The target is a DUF2190 domain-containing protein from Pseudomonadota.

Target sequence: MAGTAGFAGALANGVIHVYSGPQPVNADAAPTGTLLGIITKDAGAFTPGSATNGLTFAAAANGGVTKSADVWKFVGLAAGTAGWFRHVGNAVDDGSVSATLPRLDGAIAAGAGDLRMSSVAITVGVPVTVDVYSFAIPAQ

Starting nanobody, numbered sequentially along the chain: QVQLVESGGGLVQPRGSLRLSCAASGFTSGILYISWYRQAPGKEREMVSTIDMKTGKGNYSDSVKGRFTISRDNAKNTVYLHMNSLKPEDTAVYYCNAVLPNSQPWGQGTQVTVSS

Backbone model:
């Protein structure tokens, strides 16, 4: 009998880290590039263990997961071009090498990919919102 | 886990200068950035400056570039915002914020008022 938490449940109320440069070889690896921002609800303060301002999903359908109707947003920490993202769960995850923490990495490109933002060119202090976020649950 | 306390706000005349301090305590070794935001009455909170805690490099929004300087004292876990050439438009509550890999604690803010 499969667990009820599911992969989407493991990421529920988490955050998304946005980085420049190419993504690492897998989600177990430490991040590459420069951290450009951290996506939360309304760019609000986030604390592990609290659901407050964590990212939520719409109801799953057709084997896919999409962002909820909440505003997903960050404010640029450094200038750069967004290249990849890491979606982490509600627990502490400092980015260190880990085979056990739930993580979903993906590439970012203008007009393409699972994470679509209002801009891929990040400017310090400028808000960026997420237009679309979806992913398919792996069949493995 | 990280606590932030701002200080140094006050009343200042236009073209004057002021230095704000943000003292961090708790688990400070995990902090990636410390940022200054401000919020004027009736406006949304906006970032004005941030400092990379690993390299010491300061970054600035266009609205303050050339007038404000951010710096740090790692021995005391304190970040400073040096504000020069102050304008009435700089009047706001200034907040510091720390960015850790998966948390973003805030201070309670300090008032800066620029008026003749």
């Amino acid at each position: 009998m499969a667990g009820t938490a599911g992969f989407a449940g493991a990421l529920a109320n988490g955050v998304i880290h946005v980085y420049s440069g190419p993504q690492p070889v897998n989600a177990d690896a430490a991040p590459t590039g420069t951290l450009l921002g951290i996506i939360t609800k309304d760019a609000g303060a986030f604390t592990p263990g609290s659901a407050t301002n964590g990212l939520t999903f719409a109801a799953a359908a057709n084997g896919g997961v999409t962002k909820s109707a909440d505003v997903w947003k960050f404010v640029g920490l450094a200038a750069g071009t967004a290249g990849w993202f890491r979606h982490v769960g509600n627990a502490v995850d400092d980015g260190s090498v880990s085979a056990t923490l739930p993580r979903l990495d993906g590439a970012i490109a203008a007009g393409a990919g699972d994470l679509r933002m209002s801009s891929v060119a990040i400017t310090v202090g400028v808000p960026v919102t997420v237009d679309v976020y979806s992913f398919a649950i792996p069949a493995q | 886990q990280v606590q932030l306390v701002e200080s140094g706000g006050g009343l200042v005349q236009p073209r004057g200068s002021l230095r704000l301090s943000c003292a961090a305590s708790g688990f400070t070794s995990g902090i990636l950035y410390i940022s200054w935001y401000r919020q004027a009455p009736g406006k949304e909170r906006e970032m004005v400056s941030t400092i990379d805690m690993k390299t010491g490099k300061g970054n600035y929004s266009d609205s303050v570039k050339g007038r404000f300087t951010i710096s740090r004292d790692n021995a005391k876990n304190t970040v400073y915002l040096h504000m020069n050439s102050l304008k009435p438009e700089d009047t706001a509550v200034y907040y510091c914020n720390a960015v850790l890999p998966n948390s973003q604690p805030w201070g309670q803010g300090t008032q800066v008022t620029v008026s003749s």

Every structure and effect described here was computed, with each outcome resting on a prediction of the interface rather than on a measurement.

The first variant carried P101F, in the nanobody's CDR3 loop. Pro101 made a backbone hydrogen bond to the target's His17 and packed against its Asp94. Predicted affinity rose, and Phe101 was carried forward. The phenylalanine kept the hydrogen bond and the Asp94 contact, and it also packed against His17, Pro31, Asp93 and Gly95 of the target. A larger hydrophobic side chain probably covered surface that the compact proline ring could not reach.

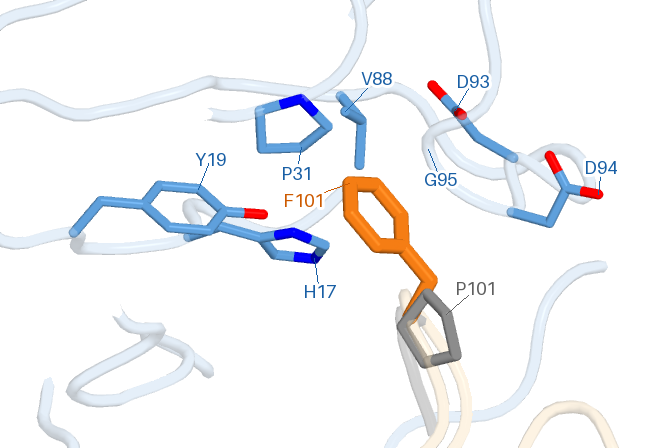
P101F, with the old side chain in gray, the new one in orange and target residues in blue, including His17, Pro31, Asp93, Asp94 and Gly95. Dashes in these pictures mark polar contacts in a single prediction; some don't hold up in repeat predictions, and the text doesn't count them.

Two positions along CDR3, S103D replaced a serine that rested on the target's Pro48. The substitution was predicted to be neutral, so the serine stayed. Asp103 touched Thr47 as well as Pro48, but a small charged group has little nonpolar surface to offer a proline ring, which may be why the added contact brought no gain.

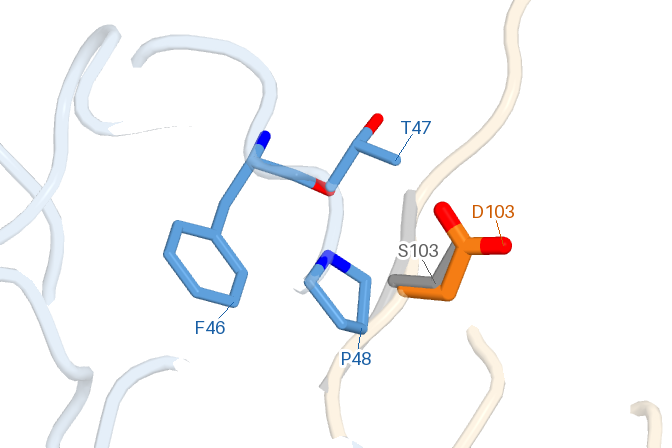
S103D beside the target's Phe46, Thr47 and Pro48.

N59Y moved to CDR2, where Asn59 packed against the target's Val124. The modelled interaction got weaker, and the variant was set aside. Tyr59 still touched Val124, but the binder's Tyr33 lost its packing and backbone hydrogen bond with the target's Leu35, and the binder's Thr50 came away from Leu77. New contacts from Asn102 to the target's Val92 and from Trp106 to its Ala45 appeared elsewhere. The tyrosine may have fitted this spot less well and shifted how the nanobody sat.

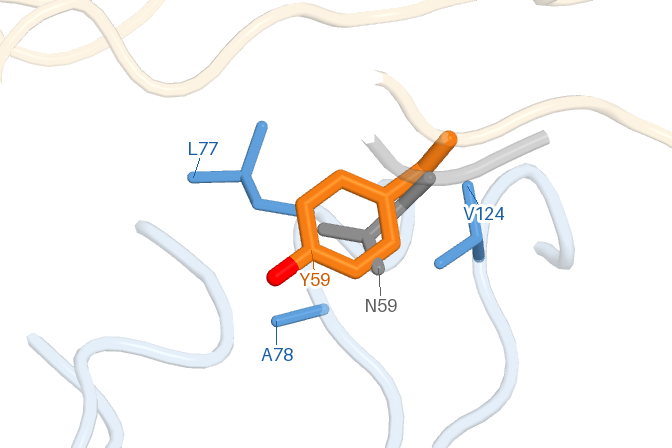
N59Y with the target's Leu77, Ala78 and Val124.

In CDR1, S35G removed the side chain of a serine that only grazed the target's Leu77. Predicted binding was much weaker, and Ser35 was retained. The glycine variant could not be placed reliably on the target, and the loss of so light a contact hardly explains that. Glycine makes a backbone more flexible, so one possibility is that the serine helped hold this part of the nanobody in shape.

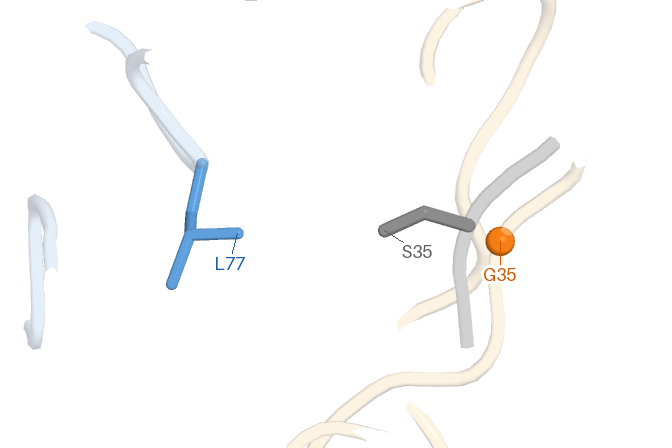
S35G next to the target's Leu77.

F101M returned to the CDR3 phenylalanine, which lay against the target's His17, Pro31 and the stretch from Asp93 to Gly95. Predicted affinity was about the same as for the best design so far, which kept Phe101. Methionine preserved the backbone hydrogen bond and packed on His17 and Asp94, but gave up the other contacts. Some packing by the binder's Tyr33, Thr50 and Val99 also disappeared. An aromatic ring therefore seemed dispensable here. What methionine and phenylalanine shared, and proline lacked, was a sizeable hydrophobic side chain lying against His17.

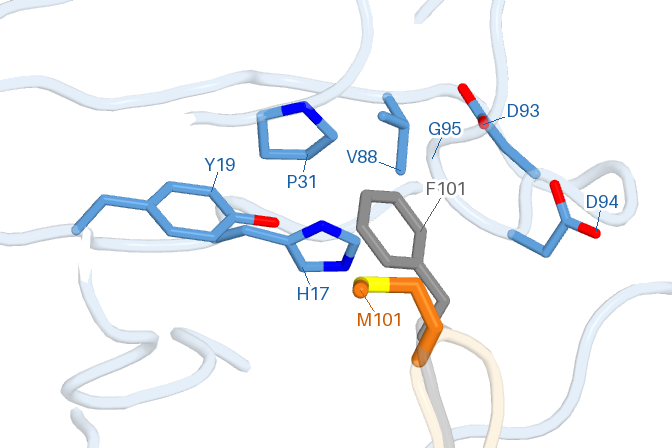
F101M among the target's His17, Pro31, Asp93, Asp94 and Gly95.

T50M lengthened a CDR2 side chain that packed on the target's Leu77. The calculation neither favored nor disfavored it, and it was not adopted. Met50 also packed on Leu77, while contacts around it were traded. The binder's Tyr37 took over from Met47 against the target's Val75, Tyr33 let go of Leu35, Ser103 gained a hydrogen bond to the backbone of Phe46, and Trp106 reached Ala45. The flexible methionine apparently found room without improving the overall fit.

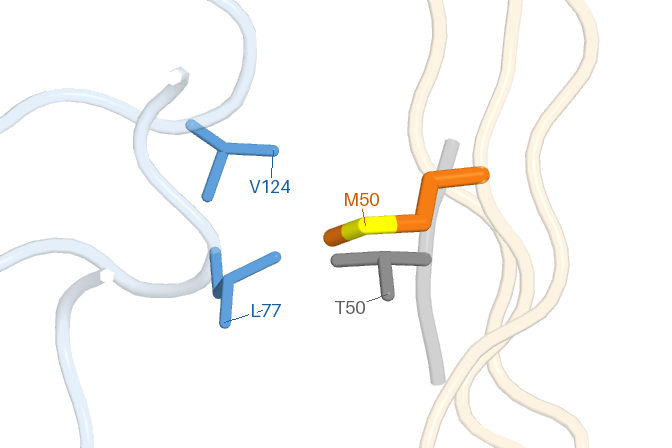
T50M with the target's Leu77 and Val124.

Y33S altered a CDR1 tyrosine that packed against the target's Leu35 and Leu77 and hydrogen-bonded to the backbone of Leu35. Predicted affinity fell sharply, so the tyrosine remained. No dependable binding arrangement emerged for this variant. Serine keeps a hydroxyl group but has neither the reach nor the flat ring of tyrosine, and it probably left the leucines uncovered.

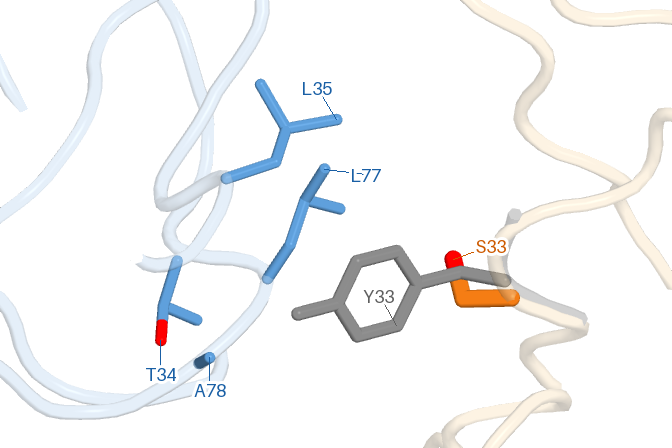
Y33S near the target's Thr34, Leu35, Leu77 and Ala78.

Y33W put a larger aromatic residue in place of that same tyrosine, between the target's Leu35 and Leu77. This was strongly disfavored by the calculation and was dropped. Again, the position of the nanobody on the target was uncertain. Aromatic character alone was evidently not enough. Together with the serine result, this suggested a site that suited the particular size and shape of tyrosine.

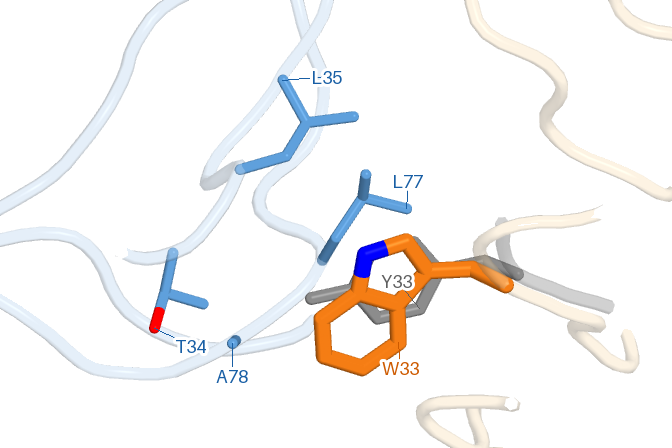
Y33W with the target's Thr34, Leu35, Leu77 and Ala78.

With S103R, the CDR3 serine on the target's Pro48 became a long, positively charged residue. Predicted binding was essentially unchanged, and Ser103 stayed in place. Arginine still packed on Pro48, while the binder's Val99 lost contact with Ile38 and its Asn102 with Phe46. Since both aspartate and arginine were tolerated, charge seemed to matter little at this position.

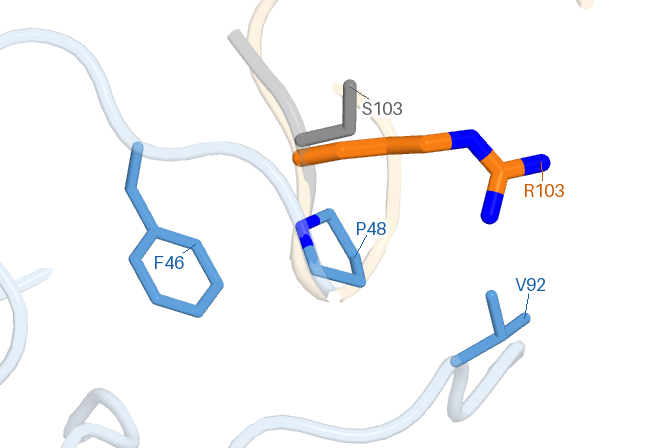
S103R beside the target's Phe46, Pro48 and Val92.

N59V exchanged the CDR2 asparagine that touched the target's Val124 for a small, branched hydrophobic residue. It was predicted to be highly deleterious and was not kept. The variant had no trustworthy modelled complex, so its contacts could offer no explanation. Pairing valine with valine might look natural, but both replacements for Asn59 fared worse than the original. Its compact, polar amide may have supported the local structure in a way that neither valine nor tyrosine could.

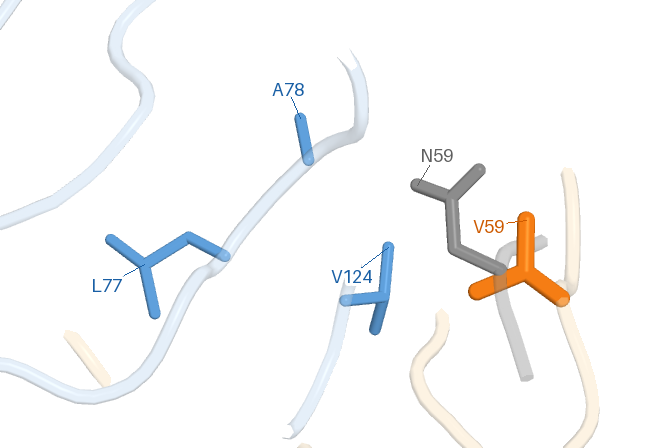
N59V near the target's Leu77, Ala78 and Val124.

Q104E introduced a negative charge in CDR3, where the backbone of Gln104 was hydrogen-bonded to the backbone of the target's Phe46. The modelled interaction held roughly steady, and the glutamine was left as it was. Glu104 lacked that hydrogen bond and only brushed Gly44, Ala45 and Phe46. Meanwhile, the binder's Asn102 gained packing on Val92 and Asp93, and Phe101 lost its contact with Asp93. Glutamine and glutamate are similar in shape, and neither side chain appeared to contribute much.

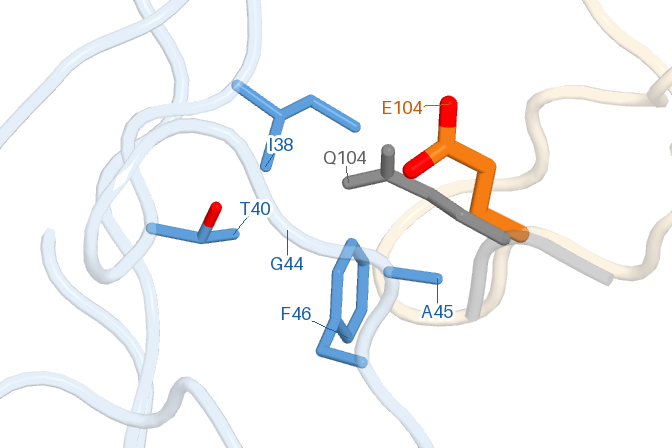
Q104E with the target's Ile38, Gly44, Ala45 and Phe46.

T50F placed an aromatic ring where the CDR2 threonine met the target's Leu77. Predicted affinity dropped steeply, and Thr50 was retained. The calculation could not settle on a convincing complex. Because methionine had been tolerated, added hydrophobicity was unlikely to be the problem. More plausibly, a wide, rigid ring could not fit where a slender chain could bend out of the way.

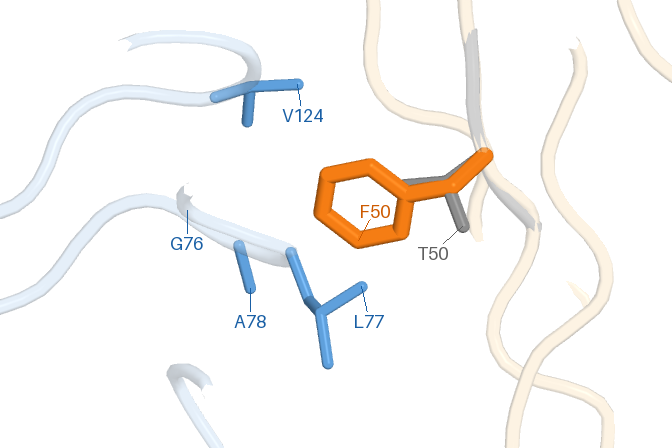
T50F laid onto the earlier design's pose, with the target's Gly76, Leu77, Ala78 and Val124.

Q104I made a branched hydrophobic residue of the CDR3 glutamine whose backbone paired with the target's Phe46. Predicted binding was much stronger, and Ile104 joined Phe101 in the best design so far. The backbone hydrogen bond survived, and the side chain now packed on the target's Ile38, which neither glutamine nor glutamate had done. Burying these nonpolar surfaces against each other was the likely source of the gain. The binder's Asn102 and Trp106 also picked up contacts with Asp93 and Ala45, respectively. Tyr33 lost its hold on Leu35 and Thr50 its contact with Leu77, so those interactions were apparently not essential.

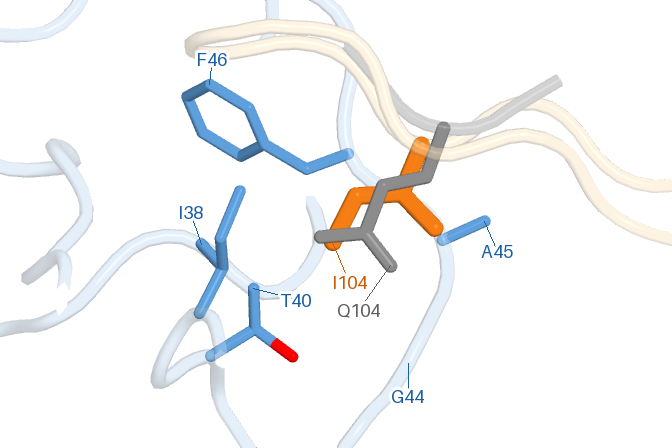
Q104I with the target's Ile38, Thr40, Gly44, Ala45 and Phe46.

On this new background, S103Y replaced the neighboring serine, which still rested on the target's Pro48. The calculation favored it, and Tyr103 was carried forward. The tyrosine packed against both Thr47 and Pro48. Aspartate had touched the same residues without benefit, so the nature of the contact probably mattered: aromatic rings stack well against proline and cover more nonpolar surface. The comparison was imperfect, however, because aspartate and arginine had been tried before Ile104 was present.

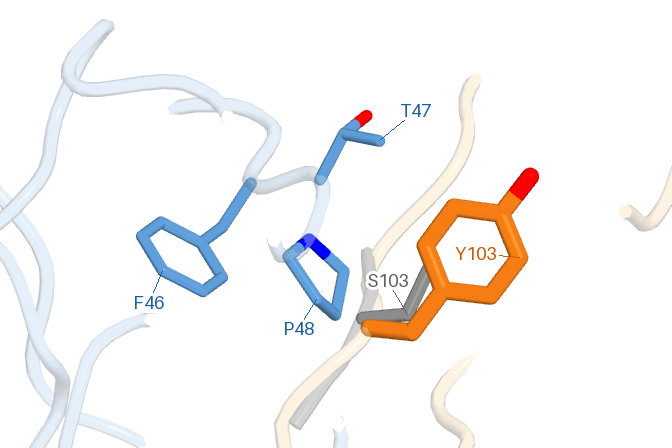
S103Y beside the target's Phe46, Thr47 and Pro48.

S35T added a methyl group to the CDR1 serine at the edge of the target's Leu77. Predicted affinity fell, and the serine was kept. Thr35 made no more contact with Leu77 than serine had. The binder's Tyr37 lost its packing on the target's Val75, although Tyr33, Met47 and Thr50 gained contacts with Leu35, Val124 and Leu77, respectively. These exchanges did not clearly account for the result. With glycine also disfavored, the position seemed to need a small side chain while leaving little room for a branch.

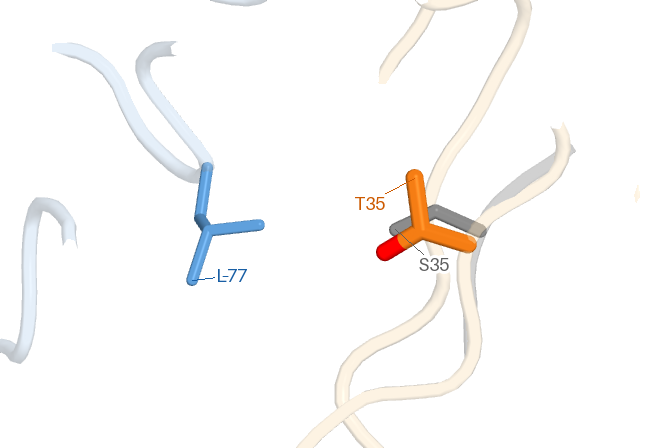
S35T next to the target's Leu77.

Y33E put an acidic residue in place of the CDR1 tyrosine, which at this stage packed only on the target's Leu77. The modelled interaction got far weaker, and the substitution was rejected. Glu33 still touched Leu77, showing that a contact can persist while its chemistry becomes unsuitable. A carboxylate pays a penalty for shedding water beside a leucine, and it probably could not replace the broad face of the tyrosine ring.

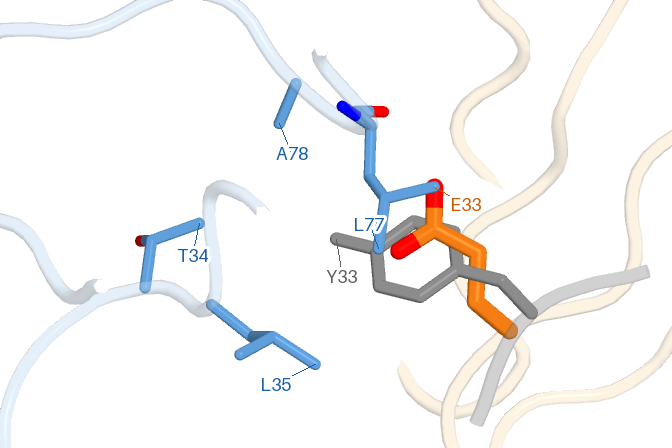
Y33E with the target's Thr34, Leu35, Leu77 and Ala78.

The best design overall was P101F/S103Y/Q104I. Its predicted binding was much stronger than that of the starting nanobody, and its interface was modelled with confidence.

Final sequence: QVQLVESGGGLVQPRGSLRLSCAASGFTSGILYISWYRQAPGKEREMVSTIDMKTGKGNYSDSVKGRFTISRDNAKNTVYLHMNSLKPEDTAVYYCNAVLFNYIPWGQGTQVTVSS

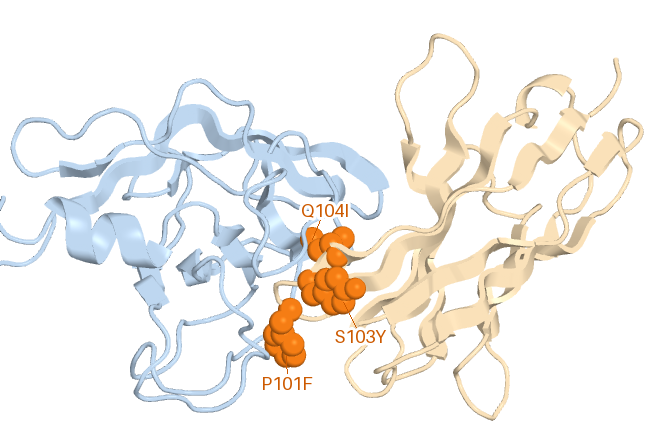
The whole final complex, with the target in pale blue, the binder in pale orange and the side chains that differ from the start as orange spheres.

For this target, the predictions favor a CDR3 that combines backbone hydrogen bonds with hydrophobic packing. At binder position 104, they favor isoleucine against the target's Ile38 over glutamine or glutamate, with the backbone still bonded to Phe46. Position 101 suits a sizeable hydrophobic residue, phenylalanine or methionine, against His17 and Asp94. Position 103 tolerates either charge but does best with tyrosine over Thr47 and Pro48. Asn102, which hydrogen-bonds to the backbone of the target's Ala91 and Asp93, also sits in the modelled interface, as do Val99, Trp106, Tyr37 and Met47, but none of these was varied.

Around the target's Leu77 and Val124, the predictions favor keeping the binder's original residues: Tyr33, Ser35, Asn59 and Thr50, with methionine an acceptable alternative at 50. They argue against serine, tryptophan or glutamate at 33, glycine or threonine at 35, phenylalanine at 50, and valine or tyrosine at 59. Added hydrophobic surface is predicted to help in CDR3, whereas CDR1 and CDR2 appear to depend on a close match of size and chemistry.